Designing a nanobody against a DUF5655 protein

The target is a DUF5655 domain-containing protein from Eubacteriales, and the sequence shown may be just one domain of it. The site is a largely helical surface near its N-terminus, where acidic and hydrophobic side chains mingle. Every structure and binding effect here is a computed estimate, presumably reasonable but never measured.

Target sequence: MEVKGAQIERTEDGAVNDLSVDLFFMKQPELLPLYLEIERAVRDRLGDFEVVVQKSQITWKGPGSFAALWLPRWKRPDGRIYVGLSFFLEFQVESPRIPYSTEPYPNRWTHHTSVADLGELDEELMGWLYLSKEFSGRRRRRKS

Starting nanobody: EVQLVESGGGLVQAGGSLRLSCVASGILLRSNRMAWYRQPPGNERDWVATILLDITAYADSVKGRFTVSRDNAKNTLYLQMNSLEPEDTATYYCWDFRRNIWGQGTLVTVSS

The predicted pose of the binder on its target:
Amino acid sequence: MEVKGAQIERTEDGAVNDLSVDLFFMKQPELLPLYLEIERAVRDRLGDFEVVVQKSQITWKGPGSFAALWLPRWKRPDGRIYVGLSFFLEFQVESPRIPYSTEPYPNRWTHHTSVADLGELDEELMGWLYLSKEFSGRRRRRKS
Amino acid sequence: EVQLVESGGGLVQAGGSLRLSCVASGILLRSNRMAWYRQPPGNERDWVATILLDITAYADSVKGRFTVSRDNAKNTLYLQMNSLEPEDTATYYCWDFRRNIWGQGTLVTVSS
């Protein structure tokens, strides 16, 4: 409800910015640097993707939607601020870093986790994101 | 060099008003993404308000009492604080959150 559609403008340093991402973080601007670091790291390792800002989340789309980023909905035990992260697999993964997961459709599991710094974006999580992006491609091809 | 300098802090009684200024140099504020934060004594920095172009947002604790504005001719961001309460006592910082540049802060003390 609070976040409006994207506007693109050039900043004073000449960079092109997507205003919709900035608007998504307007009430928690301290999370924006962390989000941008996470986005860059995933893009560096998994390749390009579209960023779609919605009312309650930022969706990353490769061939299809493979990740959702959201503002904190619970407090971590360590008290750290974080960006929420969801991804989609054809199977359920059990891990202490995934407090819950759901299967809204047969063989499509949504997993919810959190990222408080780039160190938490480790080989395990990056691997899950890779699989999620690959999964989105199989689903996308069947629908086109 | 981009610098942000806050001023306007001081001692004020509860119910009073202050206007804080954040003067920018090295950049023009008219298209910047700015926020006000405050750090109460012995506590972490808390978000107060954000301004992005003409769009503003406020923390619930200050909504209706505080107003962010910009004077492009003076390259200055303002925080008008009305109906001040003792819990508003803090060091107030302006922040360019895209460039990650903080000011040095200005102390506001609200006495009962």

Numbering runs sequentially along each chain, without an antibody scheme. All substitutions are in the binder, and each mutant is made from, and compared with, the best design so far.

Problem: What does R30Y+F97Y, in CDR1 and CDR3, do to the starting design?

Solution: Predicted binding is reduced. Binder Arg30 only grazes target Glu12, and Tyr30 has no lasting contact. Tyr97 rests against target Pro29 and Leu32, as Phe97 does. Either the lost charge or a hydroxyl beside hydrophobic residues could be responsible.

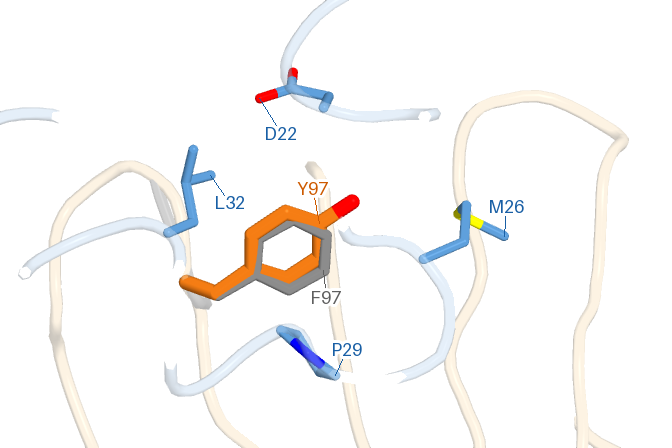
F97Y near target Pro29 and Leu32, with the old side chain gray, the new one orange and target residues blue. These views use one predicted model apiece and draw its polar contacts as dashes; only those that persist from model to model count as bonds in the text.

Problem: How does R33I in CDR1 fare?

Solution: It is a poorer predicted binder. Binder Arg33 forms a salt bridge with target Asp22. Isoleucine touches Asp22 and target Leu32, but the nanobody shifts and its Leu52 leaves target Met26. The aspartate probably prefers a polar partner.

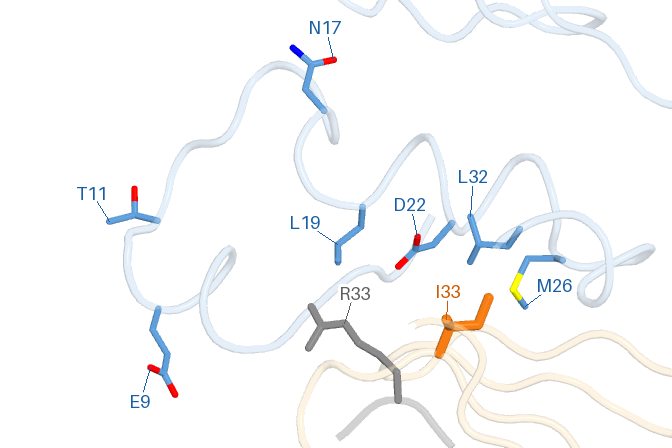
R33I near target Asp22 and Leu32.

Problem: What follows from N32Q+R98S, in CDR1 and CDR3?

Solution: The modelled interface deteriorates sharply. Neither residue at binder position 32 holds the target. Binder Arg98, however, pairs with target Asp22 and lies against Leu36. Serine does neither, and the nanobody docks differently.

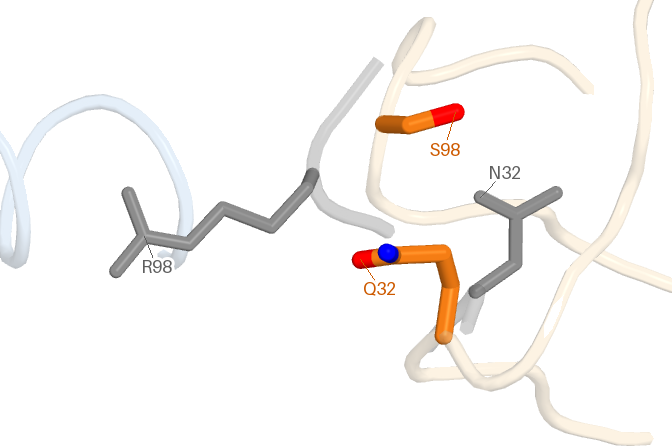
N32Q+R98S, with the old binder overlaid on the new pose and no target residue near enough to draw.

Problem: And if the pair is L28Y+R98S?

Solution: Predicted binding is greatly reduced. Binder position 28, in CDR1, makes no regular contact before or after. Arg98's hold on target Asp22 and Leu36 again disappears and the docking changes, casting suspicion on the shared substitution.

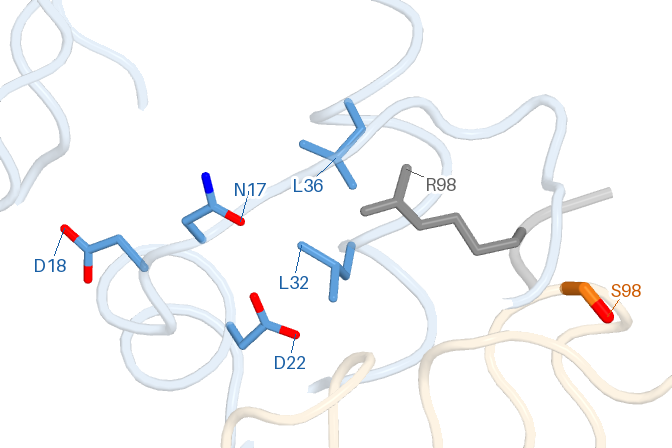
R98S near target Asp22 and Leu36.

Problem: What happens with A57G+R99S, in CDR2 and CDR3?

Solution: This is a much poorer predicted binder, with no reliable placement on the target. Binder Ala57 brushes target Met26 and Lys27, while Arg99 forms a salt bridge with target Glu12. Losing that bridge or loosening the backbone with glycine might each matter.

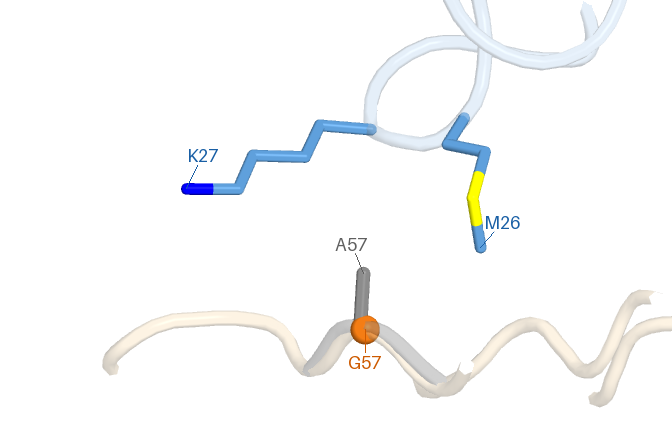
A57G near target Met26 and Lys27, with the mutant overlaid on the earlier pose.

Problem: What about A35V+R98S, in CDR1 and CDR3?

Solution: The pair is predicted to diminish binding severely, and no trustworthy docking emerges. Binder Ala35 lightly touches target Pro29, where valine may be crowded, and Arg98 is again unavailable to target Asp22.

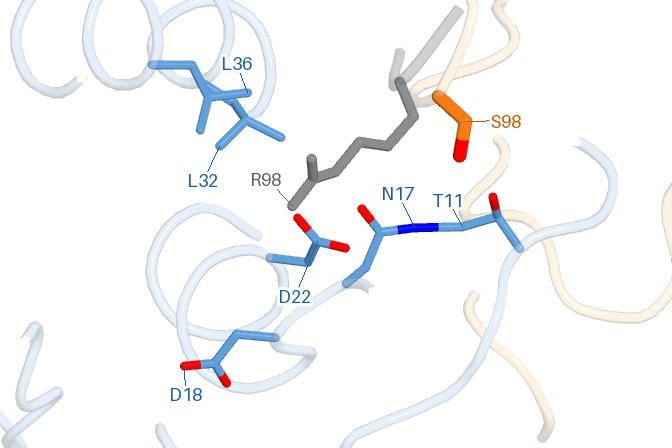
R98S near target Asp22 and Leu36, with the mutant overlaid on the earlier pose.

Problem: What does R33S do in CDR1?

Solution: Predicted binding is improved, and this becomes the best design so far. Serine replaces the salt bridge to target Asp22 with a hydrogen bond. Binder Ala35 settles against target Pro29, although Leu52 loses target Met26. A short polar side chain plausibly satisfies the aspartate, as isoleucine cannot, while allowing a closer fit than arginine.

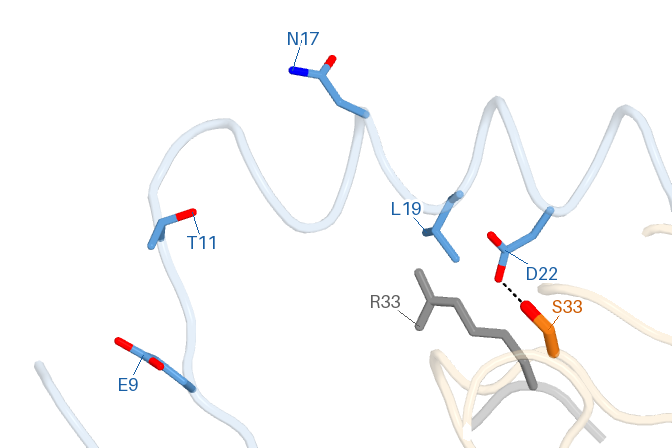
R33S near target Leu19 and Asp22.

Problem: With Ser33 in place, what does N32Y in CDR1 do?

Solution: Predicted binding is essentially unchanged, so the substitution is not kept. Neither asparagine nor tyrosine consistently reaches the target, and binder Leu52 regains target Met26 without evident benefit.

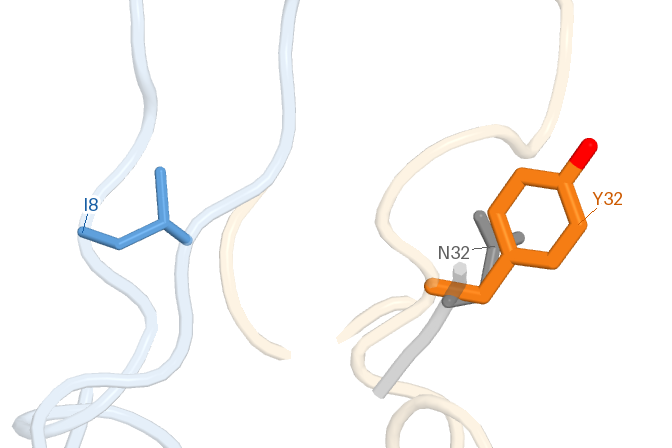
N32Y near target Ile8.

Problem: How does N32Y+S33M compare?

Solution: The modelled interface deteriorates badly. Binder Tyr32 now touches target Glu12, and Met33 lies against target Asp22 and Met26, but serine's hydrogen bond is gone. The nanobody moves, drawing its Ala35 and Trp95 off target Pro29 and its Phe97 off target Leu32. Since N32Y alone is neutral, the bulky, nonpolar methionine is the likely cause.

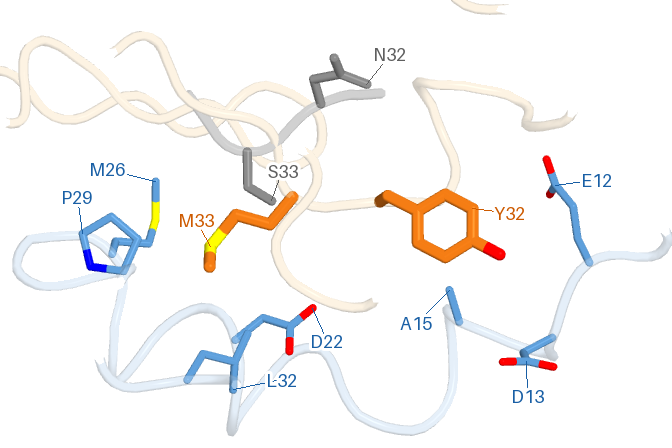
N32Y+S33M near target Glu12, Asp22 and Met26.

Problem: What comes of L28I+N32Y, both in CDR1?

Solution: Predicted binding stays about level, and neither is retained. Both binder positions lack persistent target contacts before and after, which may explain their tolerance.

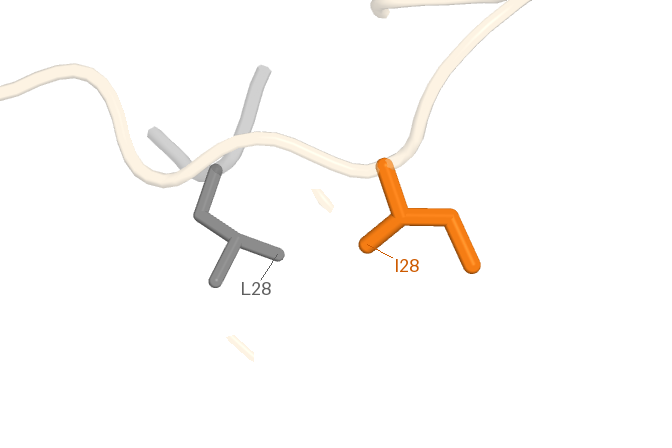
L28I, with the old binder overlaid on the new pose and no target residue near enough to draw.

Problem: What does L28S+R98S do?

Solution: Predicted binding is reduced. Binder position 28 still contributes no contact. In the Ser33 design, Arg98 forms salt bridges with target Asp18 and Asp22 and a hydrogen bond to Asp18's backbone, whereas serine merely skims Asp22. The nanobody shifts, its Phe97 meeting Asp22 and its Ala35 leaving target Pro29. This acidic patch seems to favor a long, positive side chain.

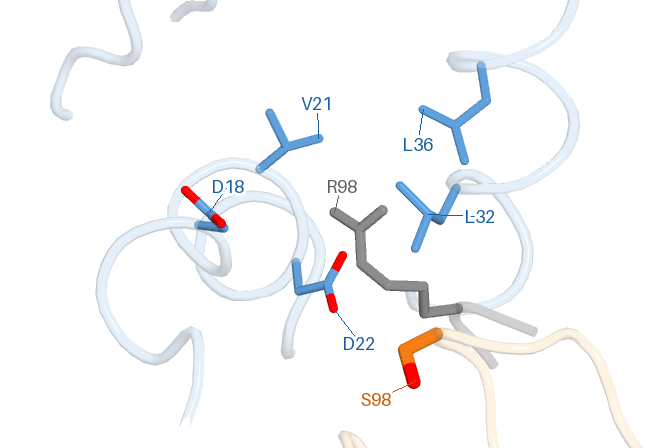
R98S near target Asp18 and Asp22.

Problem: What is the effect of W95R in CDR3?

Solution: It is a far poorer predicted binder. Binder Trp95 covers target Pro29, Glu30 and Pro33. Arginine only grazes the latter two, and binder Ala35 also loses Pro29. A charge that might suit the glutamate apparently cannot replace a broad aromatic face against prolines.

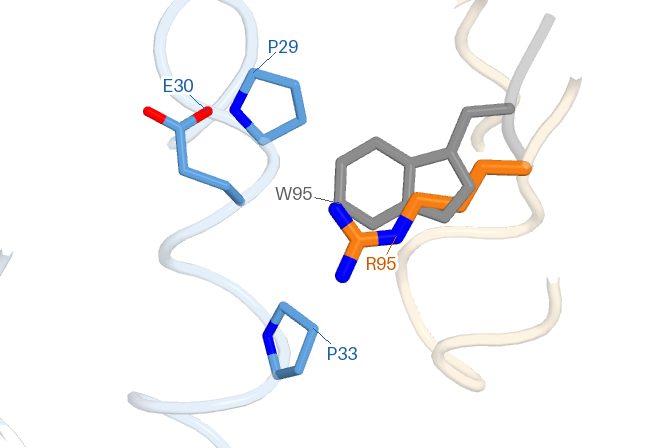
W95R near target Pro29, Glu30 and Pro33.

Problem: How does S33L+R98Y, in CDR1 and CDR3, fare?

Solution: Predicted binding falls steeply. Binder Leu33 makes only glancing contacts, without serine's hydrogen bond to target Asp22, and Tyr98 gives up arginine's bridges to Asp18 and Asp22. The repositioned binder gains some contacts, including Thr50 with target Pro29, but its Ala35 and Phe97 leave that proline. Removing both polar partners of Asp22 probably outweighs the gains.

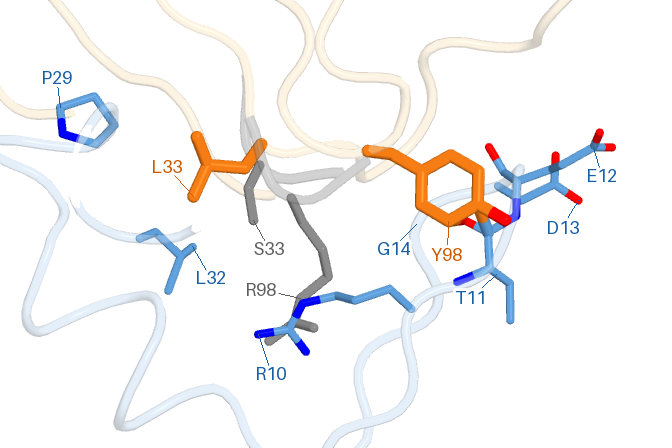
S33L+R98Y near target Glu12, Pro29 and Leu32.

Problem: What follows from T50K+F97M, in CDR2 and CDR3?

Solution: The pair is predicted to diminish binding greatly, leaving no dependable docking. Binder Thr50 touches target Met26 and hydrogen-bonds to its backbone, while Phe97 sits against target Pro29 and Leu32. Lysine may be too long, or methionine too flexible, but their effects cannot be separated.

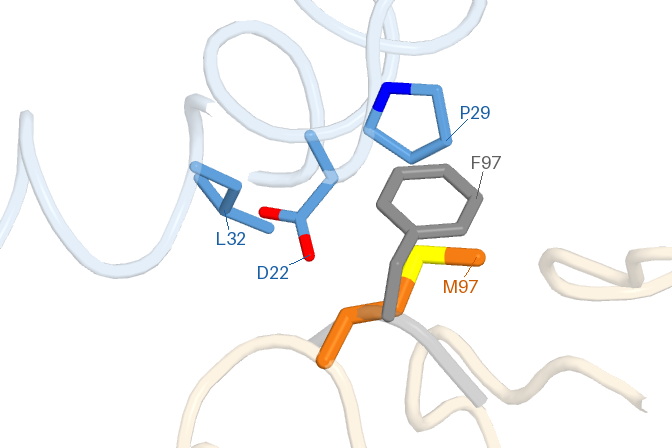
F97M near target Pro29 and Leu32.

Problem: What does I55F do in CDR2?

Solution: Predicted binding is about the same, so isoleucine stays. Phenylalanine keeps the hydrophobic contacts with target Leu23 and Met26 and also reaches target Lys4, suggesting spare room here.

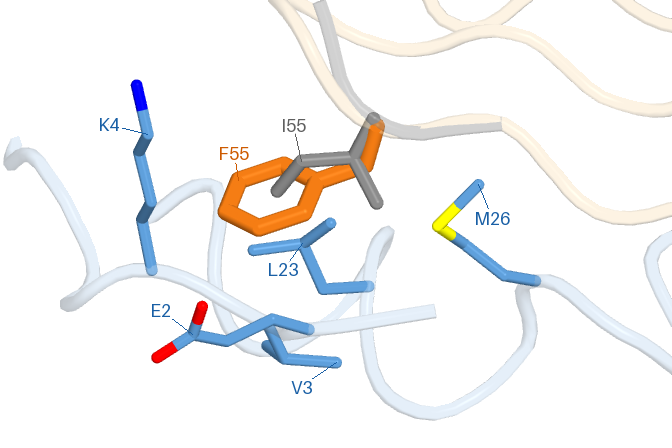
I55F near target Lys4, Leu23 and Met26, with the old binder overlaid on the new pose.

Problem: What happens with L29R+L52V, in CDR1 and CDR2?

Solution: The modelled interface improves, and both substitutions join Ser33 in the best design so far. Binder position 29 has no stable contact either way. Val52 keeps leucine's contacts with target Asp22 and Leu23, trading Leu19 for Met26. Binder Asn32 now touches target Leu19 and hydrogen-bonds to Glu9, while Ala57 leaves target Lys27. The smaller valine may let CDR1 approach, or arginine may suit the acidic surroundings, but neither is tested alone.

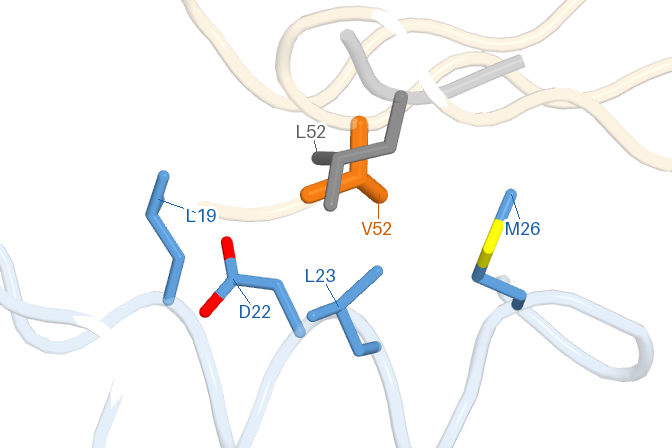
L52V near target Leu19, Asp22, Leu23 and Met26.

Problem: On this new background, what does I55L in CDR2 do?

Solution: Predicted binding is effectively unchanged, and leucine is not adopted. It retains target Leu23 and Met26 and adds Val3 and Lys4, while binder Ala57 meets Met26. As with phenylalanine, extra contacts bring no clear gain.

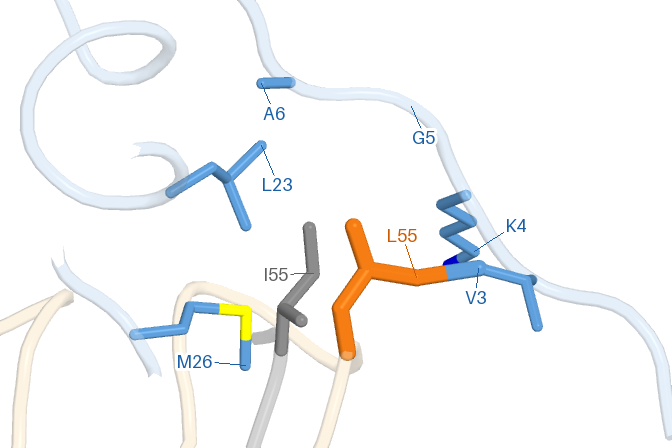
I55L near target Val3, Lys4, Leu23 and Met26.

The best design overall carries L29R+R33S+L52V. It is a far better predicted binder than the start, and its interface is modelled with confidence.

Final nanobody: EVQLVESGGGLVQAGGSLRLSCVASGILRRSNSMAWYRQPPGNERDWVATIVLDITAYADSVKGRFTVSRDNAKNTLYLQMNSLEPEDTATYYCWDFRRNIWGQGTLVTVSS

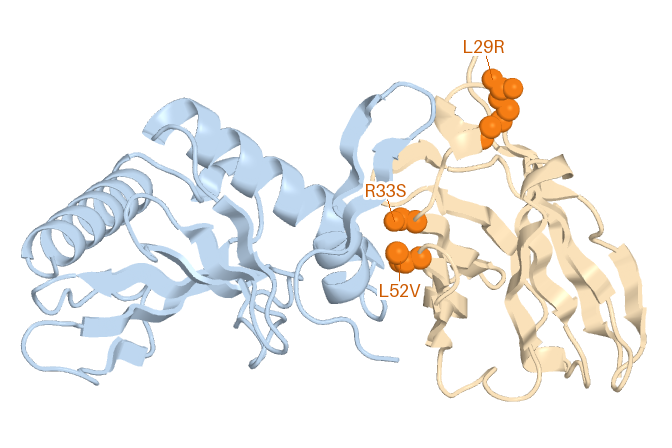
The final complex, with the target pale blue, the binder pale orange and side chains that differ from the start as orange spheres.

The predictions favor polar partners for target Asp22: a small hydrogen-bonding serine at binder position 33 and an arginine at 98. Larger hydrophobic residues at 33 fare poorly, as does every mutant lacking Arg98, although that residue is never changed alone.

Around target Pro29, Glu30, Leu32 and Pro33, the predictions favor aromatic cover, most clearly from binder Trp95, with Phe97 and the small Ala35 alongside. The binder's framework Tyr37 and Trp47 also contact Pro29 but are untested. Target Leu23 and Met26 suit hydrophobic CDR2 residues, with valine at 52 and isoleucine, leucine or phenylalanine at 55, while binder Thr50 bonds to Met26's backbone. At the edge, binder Asn32 hydrogen-bonds to target Glu9 in the final design.

For predicted binding, the things to avoid are stripping Asp22 of its polar partners, trading Trp95's ring for a charge, and assuming that more contacts make a better binder.